The target is a bacterial RNA 2',3'-cyclic phosphodiesterase, and the binder is a nanobody.

Target sequence: MSERLLRTFISVTVPNEIIPLRDMLKTTVKHQKKNLRWVITGQIHLTLKFLGFAPPDVIDELNSIIAKVISRYTKIDLTVTGTGCFPVPTRPRVLWLGMTGQTATLTSLVSDLNTALEPLGFPAEEQKVVPHITLARIKYPPKHTPDISAFLQTTYDPILMTVSRVQFTRSELFPDGPVYSILGTHFLAPEDKRRIEDDNS

Starting nanobody: QVQLVESGGGLVQAGGSLRLSCAASGFSIKYSTAAWYRQAPGKEREWVAAINSASVYIKYADSVKGRFTISRDNAKNTVYLQMNSLKPEDTAVYYCYVDNGNQYWGQGTQVTVSA

Predicted complex (target, then binder):
Amino acid sequence: MSERLLRTFISVTVPNEIIPLRDMLKTTVKHQKKNLRWVITGQIHLTLKFLGFAPPDVIDELNSIIAKVISRYTKIDLTVTGTGCFPVPTRPRVLWLGMTGQTATLTSLVSDLNTALEPLGFPAEEQKVVPHITLARIKYPPKHTPDISAFLQTTYDPILMTVSRVQFTRSELFPDGPVYSILGTHFLAPEDKRRIEDDNS
Amino acid sequence: QVQLVESGGGLVQAGGSLRLSCAASGFSIKYSTAAWYRQAPGKEREWVAAINSASVYIKYADSVKGRFTISRDNAKNTVYLQMNSLKPEDTAVYYCYVDNGNQYWGQGTQVTVSA
């Protein structure tokens, strides 16, 4: 009973403004059934890399590698905008918010994580990473496909999101749902220290 | 259609062996964690074994260690559980689990171990 499969991933927390946005967007999906689940407030995030099962004895090594990769980047400025789904609107499994801004830099960071983690048994996925914030998941196969056309057509005021740190997160499955815990926090590099020191004369 | 389908369950005498298979369709397991869970009557579902996408990390619950072997064949999109030296305590419905960031469950296969 005390043994549980650990799910691990590298993620970025989202701005608080996402919460009322998620709540408004919930109203755009009618006739929701048990197979559609919205992500609860404390669990909304941007996933950089899903690692899955990682045994406890490699967590320190993973954190060390993640820290080294993350420290090569200064903060990344993103703008949350748009909506979407995966894989396609007629058979959706994930409802998400999109983003713009320094997404090429974010993609480079994810690529560096993939390269650094592959030798430890965490290969890169074949498909390109599409940066997104998951708001809801649809258990497959659904008895009824929800109509998400209004969700996909809804617009909202863009939300600024700065990536200044990432978290290596563990998810434990319980009968009442997942519980998240932080395995490590890794800060992006500070901006040019020489400029900061000049300003503090 | 996206689904996981378990097979290979059944009735077996204590000390015997069974091999469970879990075939995935509609998605690839290549980049996923795979695992087996089980649920005995009157008990909560419990984790049994897990294997990461590259088969580099494999772990077993203490109750099955040394007797059960999880494996995967990514080319066949299939996960296996070899169960040896079966005990009556292993009687349960066995569920396949695959996780690529999205969690997939099979419908389960019954394993019954008679004394």
């Amino acid at each position: 009973m005390s043994e549980r499969l650990l799910r691990t991933f590298i993620s970025v927390t989202v701005p608080n403004e996402i919460i009322p946005l998620r709540d408004m967007l919930k109203t755009t999906v009618k006739h929701q059934k048990k197979n559609l689940r919205w992500v609860i407030t404390g669990q909304i995030h941007l996933t950089l890399k899903f690692l899955g099962f990682a045994p406890p004895d490699v967590i320190d090594e993973l954190n060390s590698i993640i820290a080294k990769v993350i420290s090569r980047y200064t903060k990344i400025d993103l703008t949350v905008t748009g909506t979407g789904c995966f894989p396609v609107p007629t058979r959706p499994r994930v409802l998400w918010l999109g983003m713009t801004g320094q997404t090429a830099t974010l993609t480079s960071l994810v690529s560096d994580l993939n390269t650094a983690l592959e030798p430890l048994g965490f290969p890169a996925e074949e498909q390109k990473v599409v940066p997104h914030i998951t708001l809801a998941r649809i258990k497959y196969p659904p008895k009824h496909t929800p109509d998400i056309s209004a969700f996909l057509q809804t617009t909202y005021d863009p939300i600024l999101m700065t990536v200044s740190r990432v978290q290596f997160t563990r998810s434990e499955l319980f009968p009442d749902g997942p519980v998240y815990s932080i395995l490590g926090t890794h800060f992006l590099a500070p901006e040019d220290k020489r400029r900061i020191e000049d300003d503090n004369s | 259609q996206v689904q996981l389908v378990e097979s290979g369950g059944g009735l077996v005498q204590a000390g015997g062996s069974l091999r469970l298979s879990c075939a995935a369709s509609g998605f690839s397991i290549k980049y996923s964690t795979a695992a087996w869970y089980r649920q005995a009557p009157g008990k909560e579902r419990e984790w049994v074994a897990a294997i990461n996408s590259a088969s580099v990390y494999i772990k077993y619950a203490d109750s099955v260690k040394g007797r059960f072997t999880i494996s995967r064949d990514n080319a066949k999109n299939t996960v296996y559980l070899q169960m040896n030296s079966l005990k009556p305590e292993d009687t349960a419905v066995y569920y396949c689990y695959v996780d690529n960031g999205n969690q997939y469950w099979g419908q389960g296969t019954q394993v019954t171990v008679s004394a």

The site combines a hydrophobic patch (target F50, F53, P55, L120 and F122), exposed backbone around G121, and several arginines, including R7, R93 and R137. Numbering is sequential along each chain and follows no antibody scheme. All structures and binding effects here are computed, and none has been checked by experiment.

## Mutant 1: position 57

Y57->N is predicted to bind far worse than the starting design, our first running best. This CDR2 tyrosine lies against target F53, P55, V58, L120 and F122 and hydrogen-bonds to the L120 backbone. Asparagine is probably too short and polar to cover that patch, and no reliable binding pose emerges.

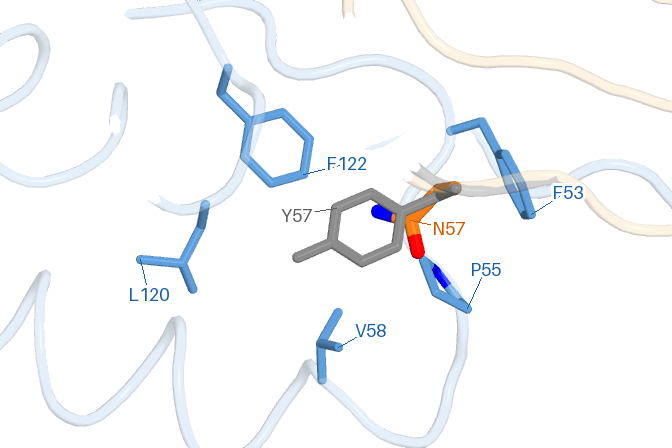
Y57->N beside target F53, P55, V58, L120 and F122, with the old side chain gray, the new one orange and target residues blue. Here and below, any dashes link polar atoms that lie close in one sampled model; the text follows the consensus of the predictions, so the two can differ.

## Mutant 2: positions 51, 58 and 104

I51->A + I58->G + Y104->F is expected to reduce affinity sharply. Both CDR2 isoleucines only graze target F53, while CDR3's Y104 rests against target R93. The mutant has no dependable pose. Trimming the isoleucines might loosen CDR2, but the edits cannot be judged separately.

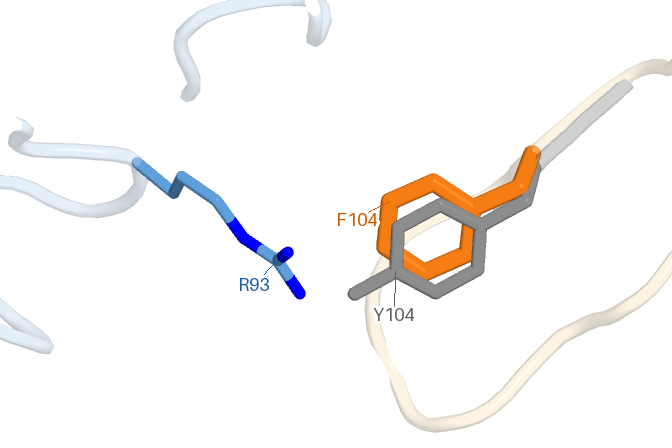
Y104->F beside target R93.

## Mutant 3: position 57

With Y57->T, predicted affinity is much lower, and the nanobody's placement is uncertain. Threonine keeps a hydroxyl, but presumably cannot reach the target's L120 backbone or replace the ring's broad hydrophobic contact.

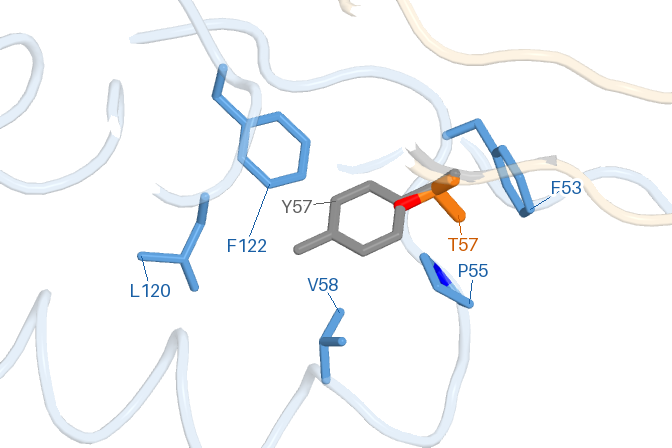
Y57->T with target F53, P55, V58, L120 and F122.

## Mutant 4: position 57

Y57->A is predicted to weaken binding greatly, again leaving no convincing pose. Alanine adds no polar group, which suggests that the shared problem is losing the tyrosine's contacts.

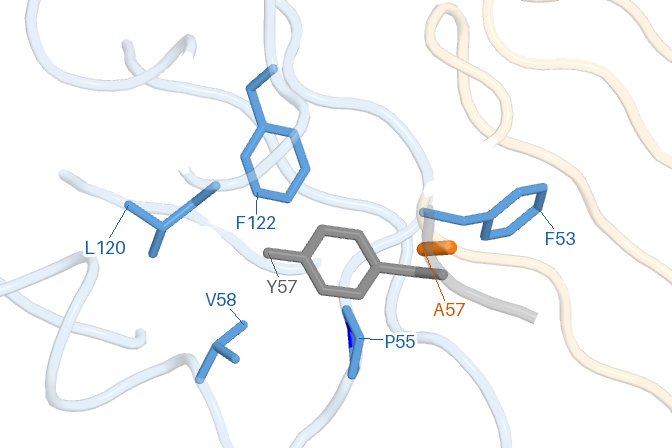
Y57->A facing target F53, P55, V58, L120 and F122.

## Mutant 5: position 99

Predicted affinity is far lower for D99->P. In the running best, this CDR3 aspartate forms a salt bridge with target R7 and touches target F50. Proline removes the charge and constrains the backbone, and either could explain why the complex is no longer well defined.

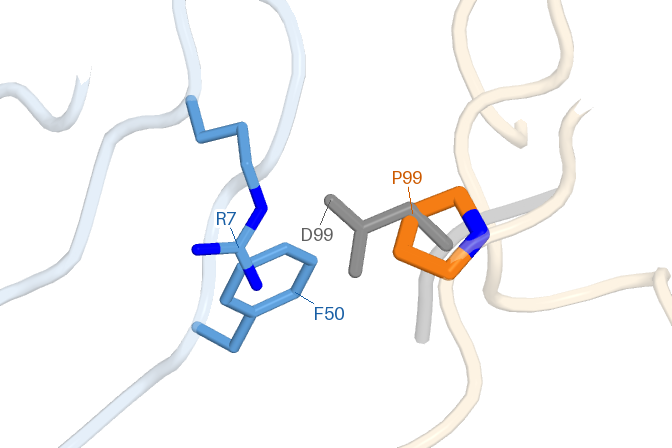
D99->P near target R7 and F50.

## Mutant 6: positions 51, 57 and 102

I51->L + Y57->K + N102->R is predicted to bind much worse. No trustworthy pose results, so only the old contacts offer clues. Lysine brings charge to the tyrosine's hydrophobic patch, and arginine replaces a residue that brushes target V94 and R137, where it might be repelled. The conservative edit at 51 cannot be assessed separately.

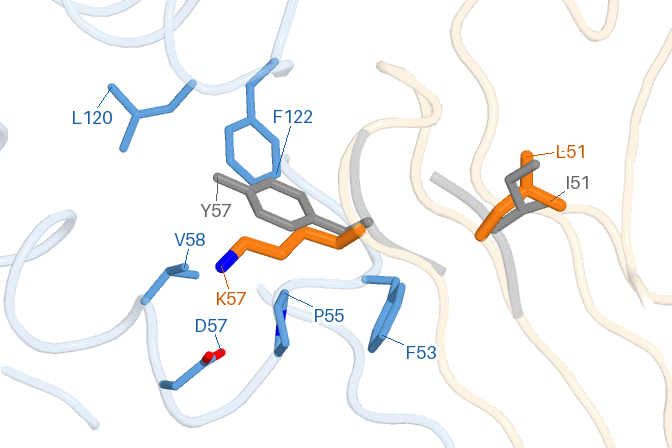
Y57->K and I51->L with target F53, P55, D57, V58, L120 and F122.

## Mutant 7: positions 53, 54 and 57

S53->Y + A54->T + Y57->F is expected to reduce affinity greatly, with no clear pose. Phenylalanine keeps the ring but lacks the hydroxyl that can bond to the target's L120 backbone. The other two edits add bulk near target G121, however, so this does not prove that the hydroxyl is essential.

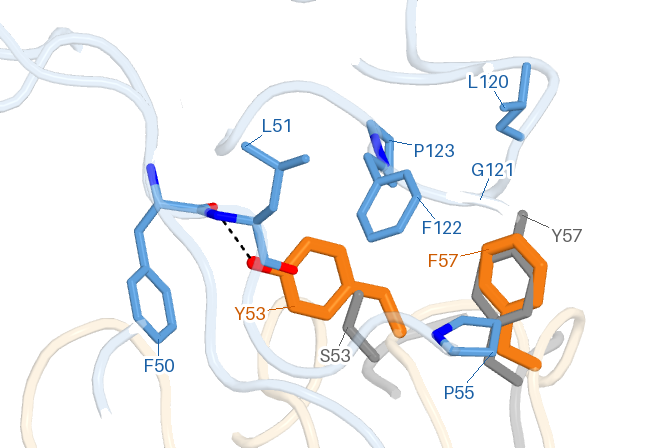
Y57->F and S53->Y among target residues including P55, L120, G121, F122 and P123.

## Mutant 8: positions 30, 50 and 99

For K30->R + A50->W + D99->S, predicted affinity is much lower. Binder A50 sits against target L5 and F53, where tryptophan may not fit, and serine gives up the salt bridge to target R7. Arginine could preserve K30's pairing with target E126, but the pose is too uncertain to tell.

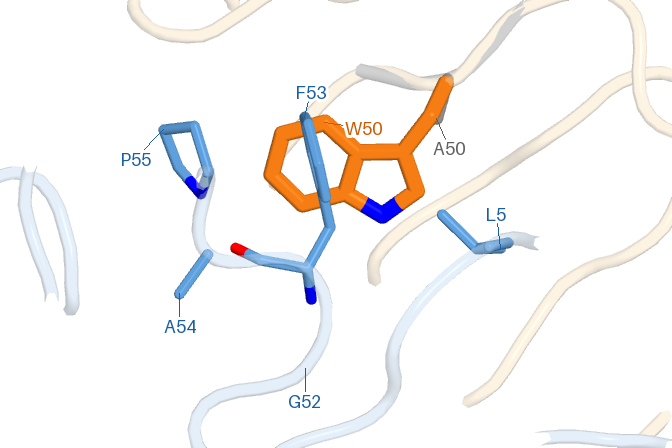
A50->W beside target L5, G52, F53, A54 and P55.

## Mutant 9: position 99

D99->G is predicted to weaken binding severely, and no settled pose is found. Flexible glycine thus fares like rigid proline, pointing to the lost contacts with target R7 and F50 as the likely common cause.

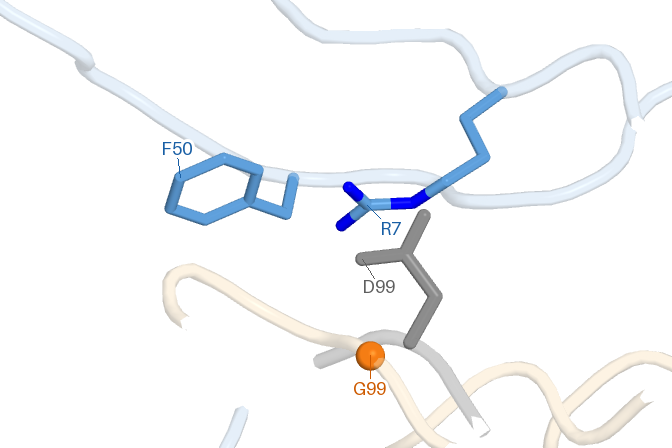
D99->G next to target R7 and F50.

## Mutant 10: position 51

I51->W is predicted to bind far worse, without a credible pose. The isoleucine hardly reaches target F53, so direct contacts don't explain this. The bulky ring may disturb the nanobody's own packing beneath CDR2.

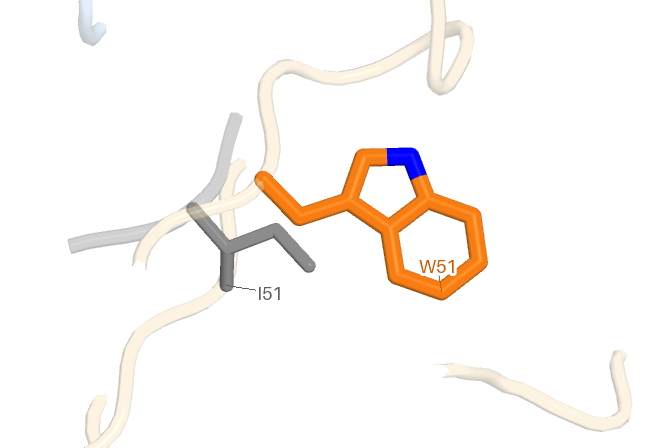
I51->W, with no target residue close enough to draw.

## Mutant 11: positions 54, 100 and 101

A54->L + N100->L + G101->H is expected to reduce affinity. Locally it adds contacts. Binder L54 reaches target P123 as well as G121, while H101 meets target F50 and hydrogen-bonds to E125 and, through its own backbone, R7. Binder L100 remains peripheral.

The pose shifts, though. Binder S53 gains a hydrogen bond to the target's G121 backbone, but K30 and Y31 lose their polar links to target E126, and Y57 loses its bond to target L120. These losses plausibly outweigh the gains, and the starting design remains the running best.

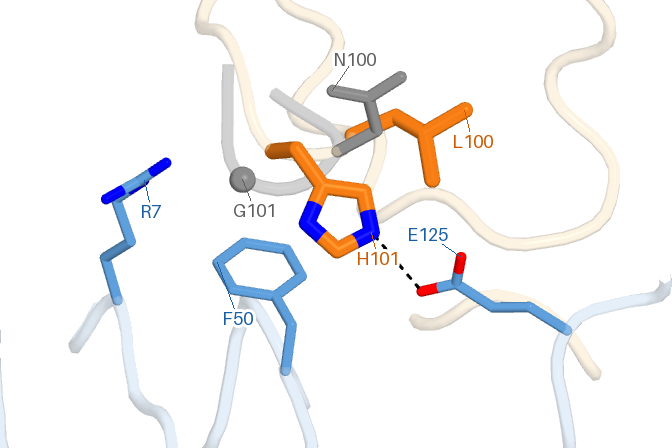
G101->H and N100->L with target R7, F50 and E125.

## Mutant 12: positions 32, 102 and 103

S32->A + N102->D + Q103->E is expected to enhance affinity greatly. Binder D102 turns a glancing contact with target R137 into a salt bridge. Position 103, which lay against target R7 and L173, now forms a salt bridge with R7. Position 32 has no steady target contact before or after.

Elsewhere, binder T33 picks up target G52, A35 meets target F53, W47 moves from target E3 and L5 to R4, and Y57 leaves target F53. Matching the arginines with acidic side chains is the likeliest explanation, though no edit is isolated. All three carry forward in the new running best.

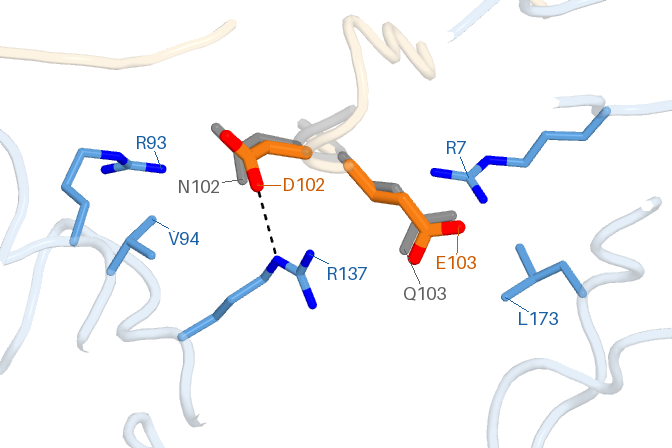
Q103->E and N102->D with target R7, R93, V94, R137 and L173.

## Mutant 13: position 34

With A34->Y, predicted affinity is lower than for the new running best. Both side chains only skim target F53, so the contacts don't account for the drop. Crowding within the nanobody is one possibility.

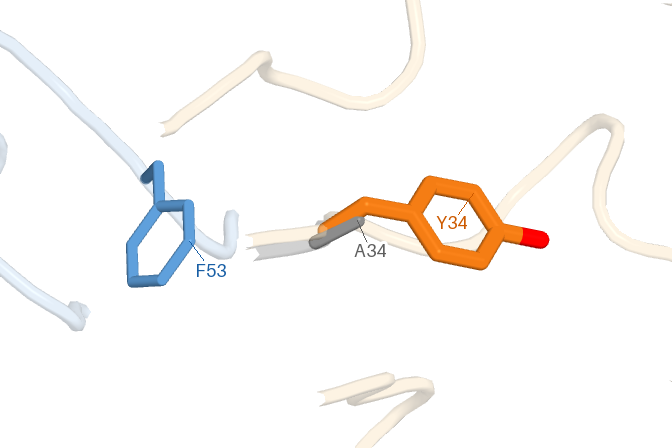
A34->Y near target F53.

## Mutant 14: positions 33, 52 and 103

T33->S + N52->D + E103->Q is predicted to weaken binding greatly, leaving no reliable pose. Binder T33 and N52 hydrogen-bond to the backbones of target F53 and G121, respectively. Serine offers less packing surface, aspartate lacks asparagine's donor group, and glutamine cannot keep the salt bridge to target R7. Any of these could contribute.

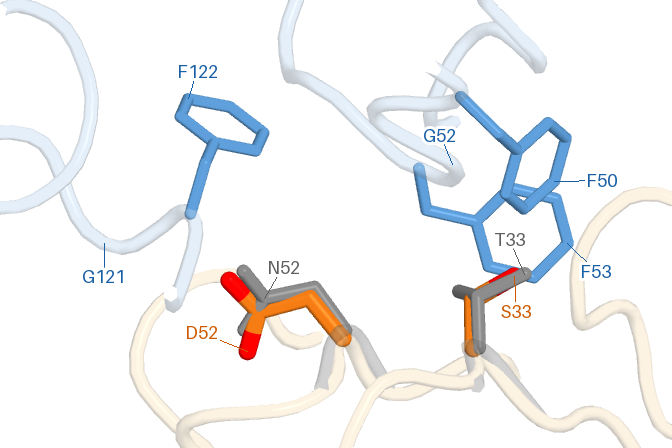
T33->S and N52->D with target F50, G52, F53, G121 and F122.

## Mutant 15: position 33

T33->D is predicted to bind better and joins the running best. This CDR1 aspartate keeps threonine's contacts with target G52 and F53, including the hydrogen bond to the F53 backbone, but gives up target F50. Framework Y37 also gains a hydrogen bond to target R4. That new bond may help, and a carboxylate may be a better partner for a backbone NH.

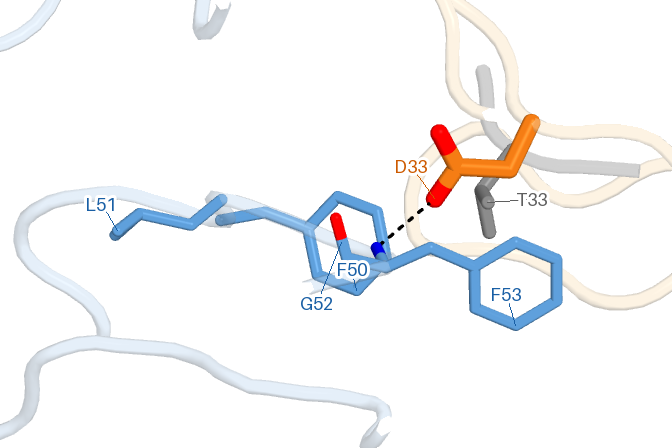
T33->D beside target F50, L51, G52 and F53.

## Mutant 16: position 57

Predicted affinity is far lower with Y57->V, and the pose becomes uncertain. The tyrosine now rests on target L5, P55 and F122 and still bonds to the L120 backbone. Hydrophobicity alone seems insufficient without its reach, ring or hydroxyl.

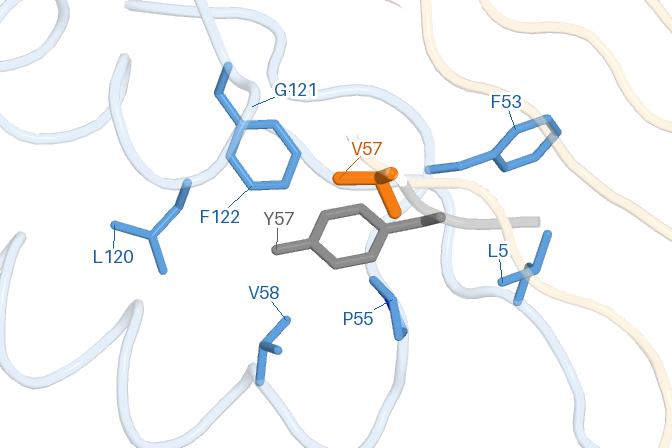
Y57->V among target residues including L5, P55, L120 and F122.

## What the predictions favor

The best design overall carries S32->A + T33->D + N102->D + Q103->E and is predicted to bind far better than the start, with a confidently modeled interface.

Final nanobody: QVQLVESGGGLVQAGGSLRLSCAASGFSIKYADAAWYRQAPGKEREWVAAINSASVYIKYADSVKGRFTISRDNAKNTVYLQMNSLKPEDTAVYYCYVDNGDEYWGQGTQVTVSA

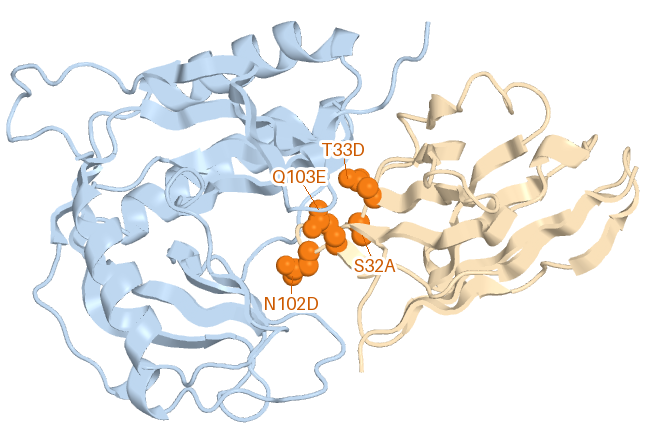
The final complex, with the target pale blue, the binder pale orange and side chains that differ from the start as orange spheres.

The predictions favor an acidic CDR3, with D99 and E103 pairing with target R7 and D102 with target R137. They also favor tyrosine at binder position 57, covering the hydrophobic patch while bonding to the target's L120 backbone. Short polar side chains suit the other exposed backbone groups: D33 at target F53 and N52 at target G121. Binder Y31 and Y104 add aromatic contacts at target P123 to E125 and at R93, though neither is tested alone.

Avoid shrinking binder Y57, removing the acid at 99, or placing large aromatics at 34 and 51, even though those two make little target contact. Bulk at 50 and positive charge at 102 also look unfavorable, but that evidence comes only from combined edits. Extra contacts are unlikely to raise predicted affinity if they displace established salt bridges and hydrogen bonds.